Binding the strands and loops of a DUF861 protein

The binder covers a patch of strands and neighbouring loops on a DUF861 domain-containing protein from Actinomycetota, a surface that mixes nonpolar and charged side chains. It is a 94-residue minibinder that makes most of its contacts through its first helix. All structures and binding outcomes here are computed predictions rather than measurements.

Target sequence: MSERVEPTITVLSGSTISVPEAVAKPNSIDGQMESVLMAWISPDEAVETGIWECSPGTFIVHRDGYDEIAQILSGSATITGEDGTVVELKVDSTIVTPEGWRGTWVVHEPIRKMFVIRRFK

Starting binder: EIVVEGISEEDFKDFLNLVQRIYLVYRHYYPKKEALKEIRESFKDKKFVRGRIKGAKNSKNPATLRVYALLRTKGFRKNKLKIVDKALELIKKQ

This is the structural model for those sequences.
């Protein structure tokens, strides 16, 4: 008889959990530091969730091959898409930046977000 | 027990911790295989490595400061890709 493995739950206290010591952010134009705590990655690696932190400054991001759903837990930022669309993010903002989105983030104060990433194969 | 030419085992453990933190950031942007590849390529770029040293100068973590000093040593520079490849090999097995 095959052994049955019980499914397990991952719990993330997003606003309070510690993240690793930050490292230099490669896509920053302002010498920002960032950190990721990866709380869960699905077995097929199609879905990831965790916490991201970043210091104030400006960076450019391209969503190549993935969507991101994110909720701001602390801090604030302004994002500007390549189409000129401007969005202000603050605590409790939830945003979807879908695959193919390209834009600039300006982080105004140390920011923390919960993210969910869905990767296309 | 890890043996890597050009640096001590203690220094390698500190370096591995740094690469692990970099890996988690890269995994935010890349799937696993691509993240490992992009990290390896980033260590070939002298400007990118210098940016990491500059970005960490205010760390209050002694292990982090030791690692950034290590990146400047002859032993590390002469063996850089071997050291990086060993760290990425261990991360890949996770």
């Amino acid at each position: 008889m095959s052994e049955r493995v019980e499914p397990t739950i991952t719990v993330l206290s997003g606003s309070t959990i510690s993240v690793p010591e930050a490292v230099a952010k490669p896509n920053s134009i302002d010498g920002q530091m960032e950190s990721v705590l990866m709380a869960w990655i699905s077995p097929d690696e199609a879905v990831e969730t965790g916490i991201w932190e970043c210091s104030p400054g400006t960076f450019i991001v391209h969503r190549d091959g993935y969507d991101e759903i994110a909720q701001i837990l602390s801090g604030s930022a302004t994002i500007t898409g390549e189409d000129g669309t401007v969005v202000e993010l603050k605590v409790d903002s939830t945003i979807v930046t879908p695959e193919g989105w390209r834009g600039t983030w300006v982080v105004h104060e140390p920011i923390r977000k919960m993210f969910v990433i869905r990767r296309f194969k | 027990e890890i043996v890597v030419e050009g640096i001590s085992e203690e220094d390698f453990k500190d370096f591995l911790n740094l690469v692990q933190r970099i890996y988690l950031v890269y995994r935010h942007y890349y799937p696993k295989k691509e993240a490992l590849k992009e990290i390896r390529e980033s260590f070939k770029d002298k400007k990118f490595v210098r940016g990491r040293i500059k970005g960490a100068k205010n760390s209050k973590n002694p292990a982090t400061l030791r690692v950034y000093a290590l990146l400047r040593t002859k032993g590390f520079r002469k063996n850089k890709l071997k050291i990086v490849d060993k760290a990425l090999e261990l991360i890949k097995k996770q």

Each mutant of the binder is compared with the template, meaning the best design so far.

Q: Binder Ala56, in helix 3, grazes target Met33. Might the Ala56His mutant be expected to bind more poorly?

A: No; predicted binding is similar, and the template stays. His56 rests against target Val23 and Met33, but this extra contact apparently adds little.

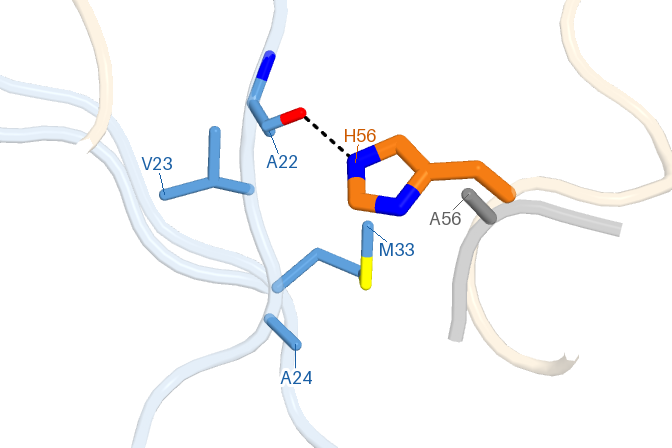
Ala56His near target Val23 and Met33, with the old side chain gray, the new one orange and target residues blue. Each close-up shows one of several predicted models, with close polar atoms joined by dashes; the description keeps to bonds found in a majority of the models.

Q: Binder His28, in helix 1, lies against target Val36, Trp52, Phe115 and Ile117 and hydrogen-bonds to Glu68. In the binder's loops, Tyr30 brushes target Arg119 and Ser59 hydrogen-bonds to target Glu21. Is the combined effect of His28Gln, Tyr30Gln and Ser59Lys on predicted affinity positive, negative or null?

A: Strongly negative. The mutant cannot be placed reliably on the target, so its contacts are unknown and no single mutation can be blamed.

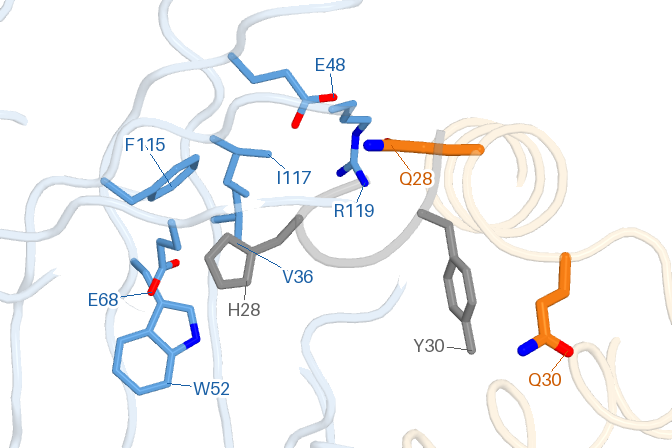
His28Gln and Tyr30Gln, overlaid on the template's pose, with target Trp52, Glu68 and Arg119.

Q: In binder helix 1, Asp14 has no lasting target contact, Arg21 forms a salt bridge with target Glu21, and Tyr29 hydrogen-bonds to target Lys25 and Glu34. Suppose Asp14Tyr, Arg21Asn and Tyr29His were present. Would this be a poorer binder?

A: Yes, a far poorer one is predicted. Asn21 only skims the target, and His29 bonds to target Tyr66 instead. Binder Ser59 also loses its bond to target Glu21. The lost polar pairings may be responsible, though no mutation is isolated.

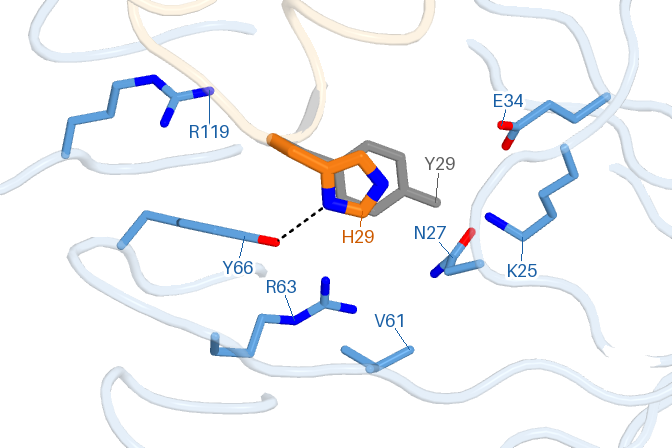
Tyr29His with target Lys25, Glu34 and Tyr66.

Q: Binder Leu24, in helix 1, touches target Val36, and Gly55, in helix 3, grazes target Met33. Besides its hydrogen bonds, binder Tyr29 contacts target Val61. Do Leu24Asp, Tyr29Trp and Gly55Met together favour or disfavour binding?

A: They disfavour predicted binding. Trp29 reaches target Trp52 and Phe59, and Met55 meets target Val23, Ala24 and Met33. However, Asp24 puts a charge against nonpolar target Val36, which may help outweigh those gains.

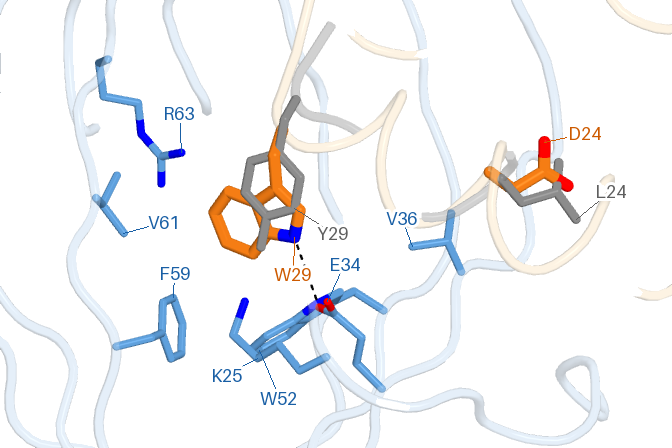
Tyr29Trp and Leu24Asp with target Val36, Trp52 and Phe59.

Q: Binder Arg27, in helix 1, forms salt bridges with target Glu45 and Glu48. What does Arg27Val do to affinity?

A: It sharply reduces predicted affinity. Val27 keeps a backbone hydrogen bond to target Arg119, but a short, uncharged side chain cannot pair with the glutamates, which probably explains the loss.

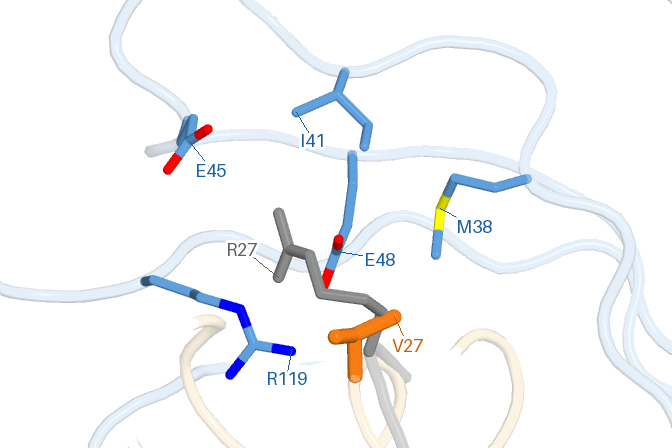
Arg27Val with target Glu45, Glu48 and Arg119.

Q: Binder Pro31, in the loop after helix 1, rests on target Arg119. Might the Pro31Phe mutant be expected to bind more poorly?

A: Yes, much poorer binding is expected. Phe31 touches target Glu45, Arg119 and Lys121, but binder Tyr29 loses its bond to target Glu34, and packing on target Val23 and Pro26 thins. Trading rigid proline for a bulky ring may shift the neighbouring helix.

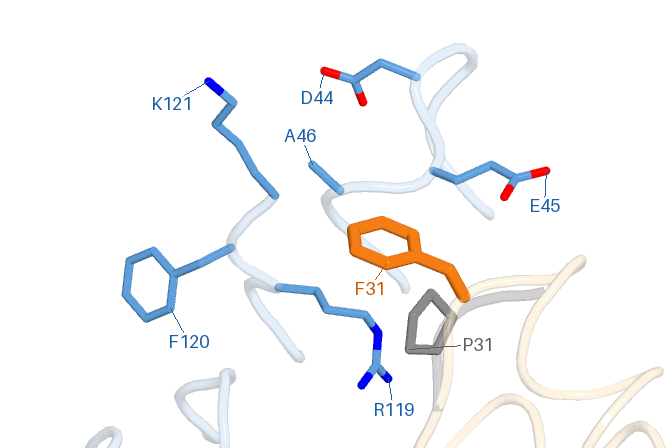
Pro31Phe with target Glu45, Arg119 and Lys121.

Q: Binder His28 sits among nonpolar target side chains while bonding to target Glu68. Is the effect of His28Lys on predicted affinity positive, negative or null?

A: About null, so the template stays. Lys28 keeps the packing and forms a salt bridge with target Glu68. Repulsion from nearby target Arg63 and Lys113 may offset that attraction.

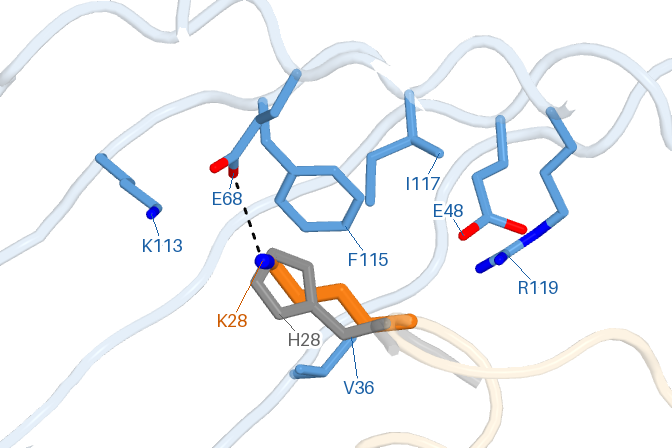
His28Lys with target Glu68, Lys113 and Phe115.

Q: In binder helix 1, Leu18 brushes target Val23, His28 bonds to target Glu68, and Tyr29 bonds to target Lys25 and Glu34. Suppose Leu18Phe, His28Lys and Tyr29Gln were present. Would this be a poorer binder?

A: No, a better one is predicted, and it becomes the template. Lys28 pairs with target Glu68, Phe18 has no stable contact, and Gln29 keeps only a backbone bond to target Arg119. Binder Arg27 gains contact with target Ile41, and binder Arg52 with target Ala24. Both gains also accompany the neutral His28Lys alone, so the contacts do not explain the improvement.

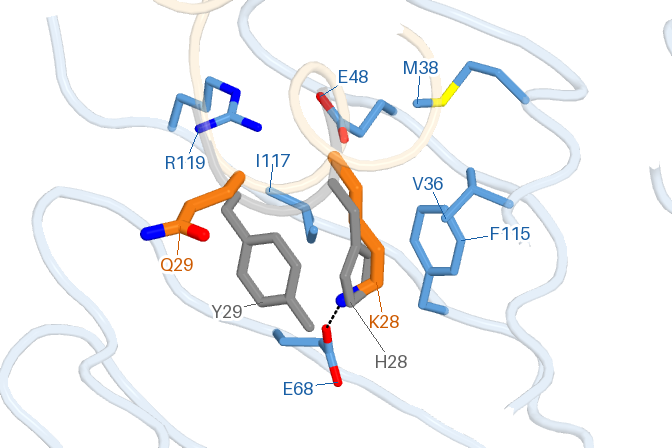
His28Lys and Tyr29Gln with target Glu68, Phe115 and Arg119.

Q: Binder Ile22, in helix 1, leans on target Val23. Does Ile22Trp favour or disfavour binding?

A: It strongly disfavours modelled binding. Trp22 hardly meets target Val23, suggesting that the large ring fits poorly where a compact side chain sits well.

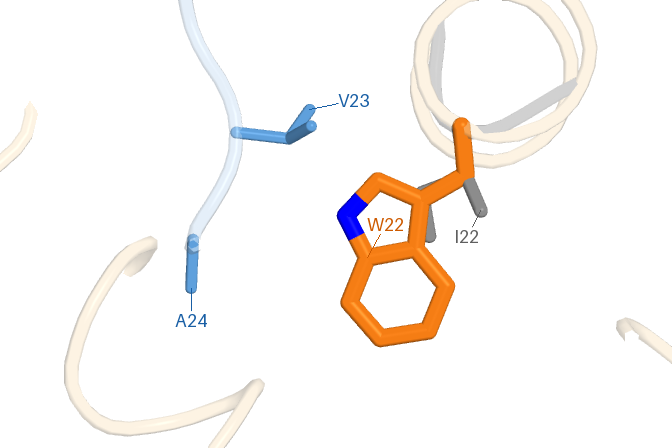
Ile22Trp with target Val23 and Ala24.

Q: Binder Lys28 pairs with target Glu68, while binder Ile2, near the chain's start, and Ala56 now lack steady contacts. What do Ile2Glu, Lys28His and Ala56Leu do to affinity?

A: They leave predicted affinity about the same and are not kept. Glu2 and Leu56 make no lasting contact. His28 retains the packing and hydrogen-bonds to target Glu68, again suggesting that histidine and lysine serve similarly here.

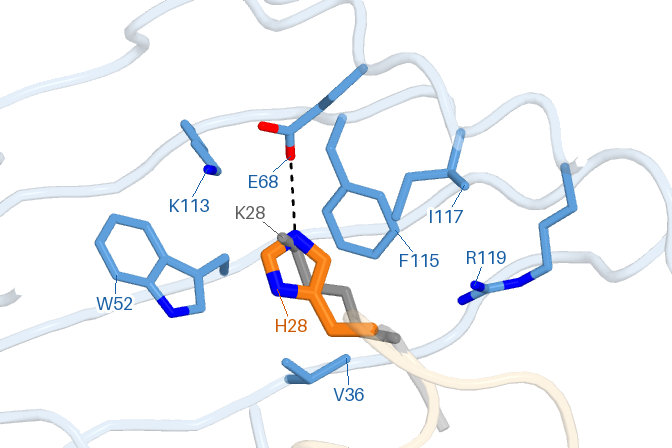
Lys28His with target Trp52, Glu68 and Phe115.

Q: Binder Ser59 hydrogen-bonds from its loop to target Glu21. Might the Ser59Glu mutant be expected to bind more poorly?

A: Yes, far poorer binding is expected. Glu59 merely grazes target Ala22 and Met33, while target Glu21 also loses its salt bridge with binder Arg21 and its hydrogen bond with binder Thr64. Repulsion between the glutamates probably disrupts this cluster.

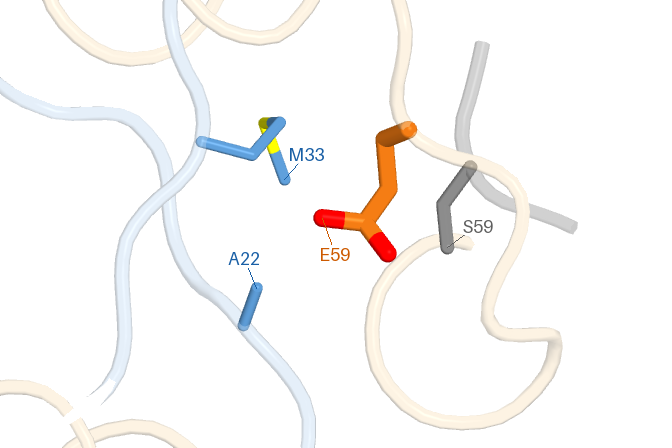
Ser59Glu, with the old binder overlaid on the new pose, near target Ala22 and Met33.

Q: Binder Arg40, in helix 2, has no persistent target contact. Is the effect of Arg40Lys on predicted affinity positive, negative or null?

A: Essentially null, and the template stays. Lys40 likewise sits off the interface and keeps the charge, so the target probably sees little difference.

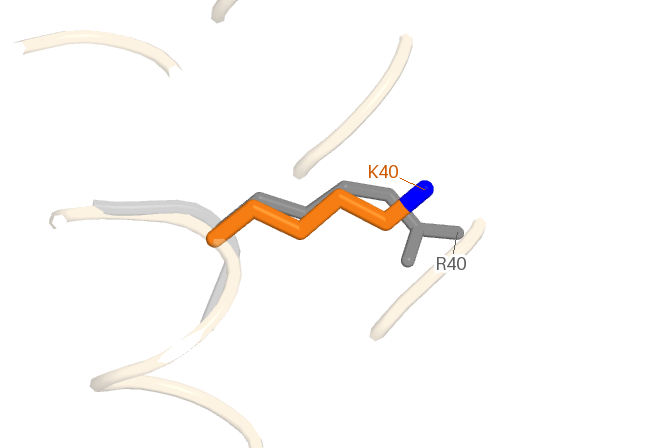
Arg40Lys, with no target residue near enough to draw.

Q: Binder Arg52, in helix 3, touches target Ala24 and hydrogen-bonds to its backbone. Suppose Arg52Gln were present. Would this be a poorer binder?

A: No, a better one is predicted, and it becomes the template. Gln52 keeps both interactions. Binder Phe18 now meets target Val23, and binder Tyr26 and Phe48 regain target Pro26. The shorter, neutral side chain may let this target loop settle closer.

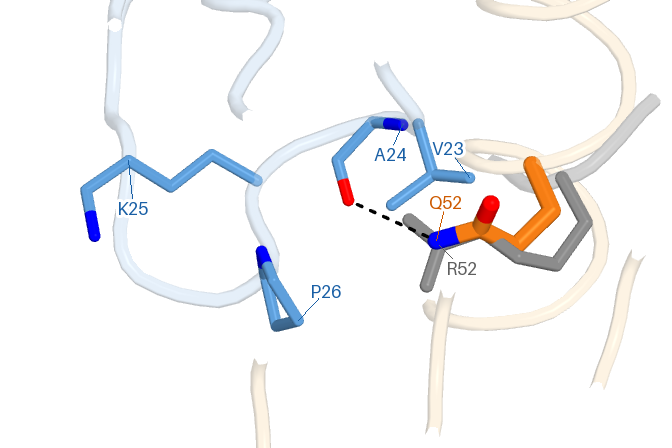
Arg52Gln with target Val23, Ala24 and Pro26.

Q: Binder Ile22 still rests against target Val23. Does Ile22Leu favour or disfavour binding?

A: It is predicted to do neither, and is not kept. Leu22 makes the same contact, consistent with a site suited to medium-sized aliphatic side chains.

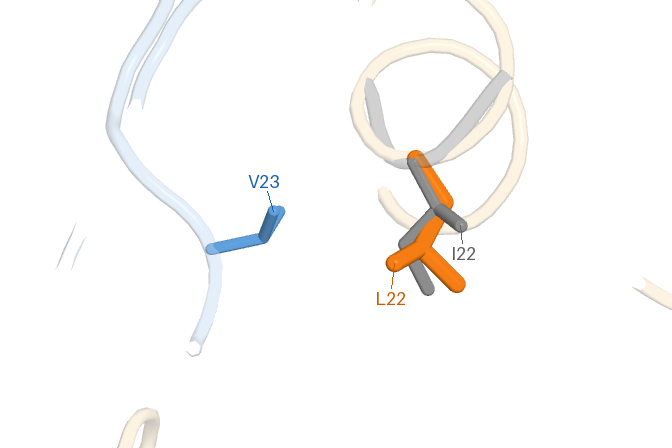
Ile22Leu with target Val23.

Q: Binder Thr64, in helix 4, touches and hydrogen-bonds to target Glu21. What does Thr64Lys do to affinity?

A: It reduces predicted affinity. Lys64 forms a salt bridge with target Glu21, but binder Arg21 loses its own. The lysine seems to displace an existing partner, at the further cost of threonine's hydrogen bond.

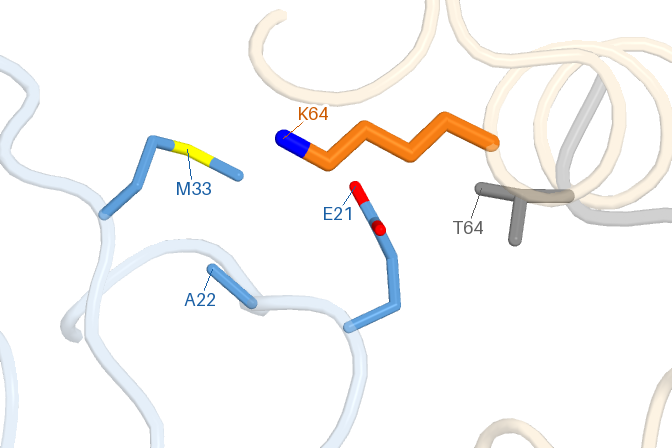
Thr64Lys with target Glu21, Ala22 and Met33.

Q: Binder Lys28 lies along the target's nonpolar patch and pairs with target Glu68. Might the Lys28Arg mutant be expected to bind more poorly?

A: No; predicted binding is similar, and lysine stays. Arg28 has the same packing, salt bridge and positive neighbours, so it appears to do the same job.

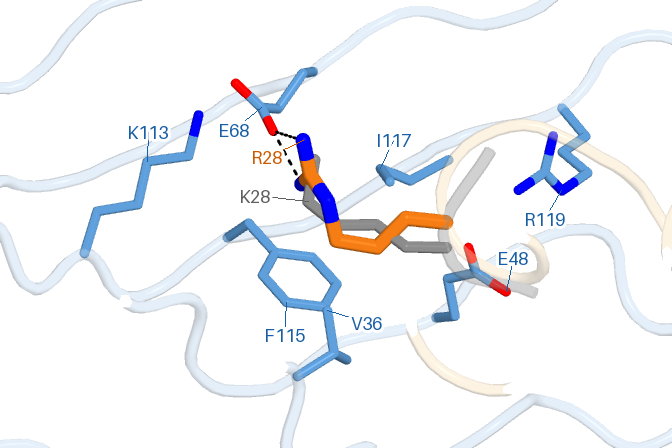
Lys28Arg with target Glu68, Lys113 and Phe115.

The best design carries Leu18Phe, His28Lys, Tyr29Gln and Arg52Gln, and is predicted to bind far better than the starting binder.

Final binder: EIVVEGISEEDFKDFLNFVQRIYLVYRKQYPKKEALKEIRESFKDKKFVRGQIKGAKNSKNPATLRVYALLRTKGFRKNKLKIVDKALELIKKQ

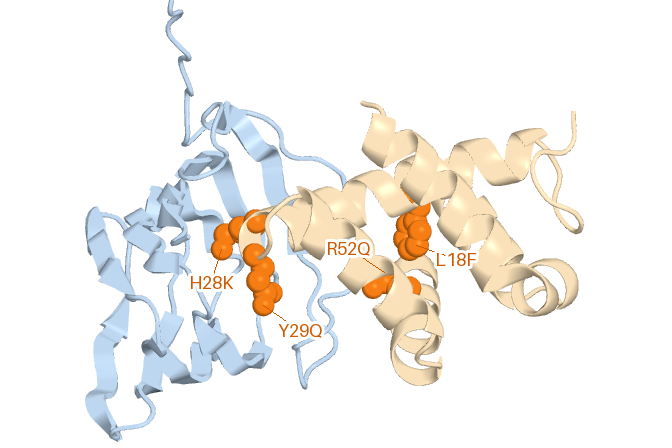
The final complex, with the target pale blue, the binder pale orange and side chains that differ from the start as orange spheres.

Against the target's strands, the predictions favour a first helix with Arg27 to pair with target Glu45 and Glu48, and lysine, histidine or arginine at position 28 to cross the nonpolar patch and reach target Glu68. They also favour keeping Pro31 just beyond that helix. Binder Phe18, Leu24 and Gln29 are reasonable choices, though tested only in combinations.

Along the target's loop, the predictions favour isoleucine or leucine at binder position 22 against target Val23, glutamine at position 52 beside target Ala24, and binder Arg21, Ser59, Asn61 and Thr64 together around target Glu21. They disfavour an acid or a competing lysine in that cluster, loss of the charge at binder position 27, and bulky rings at positions 22 and 31.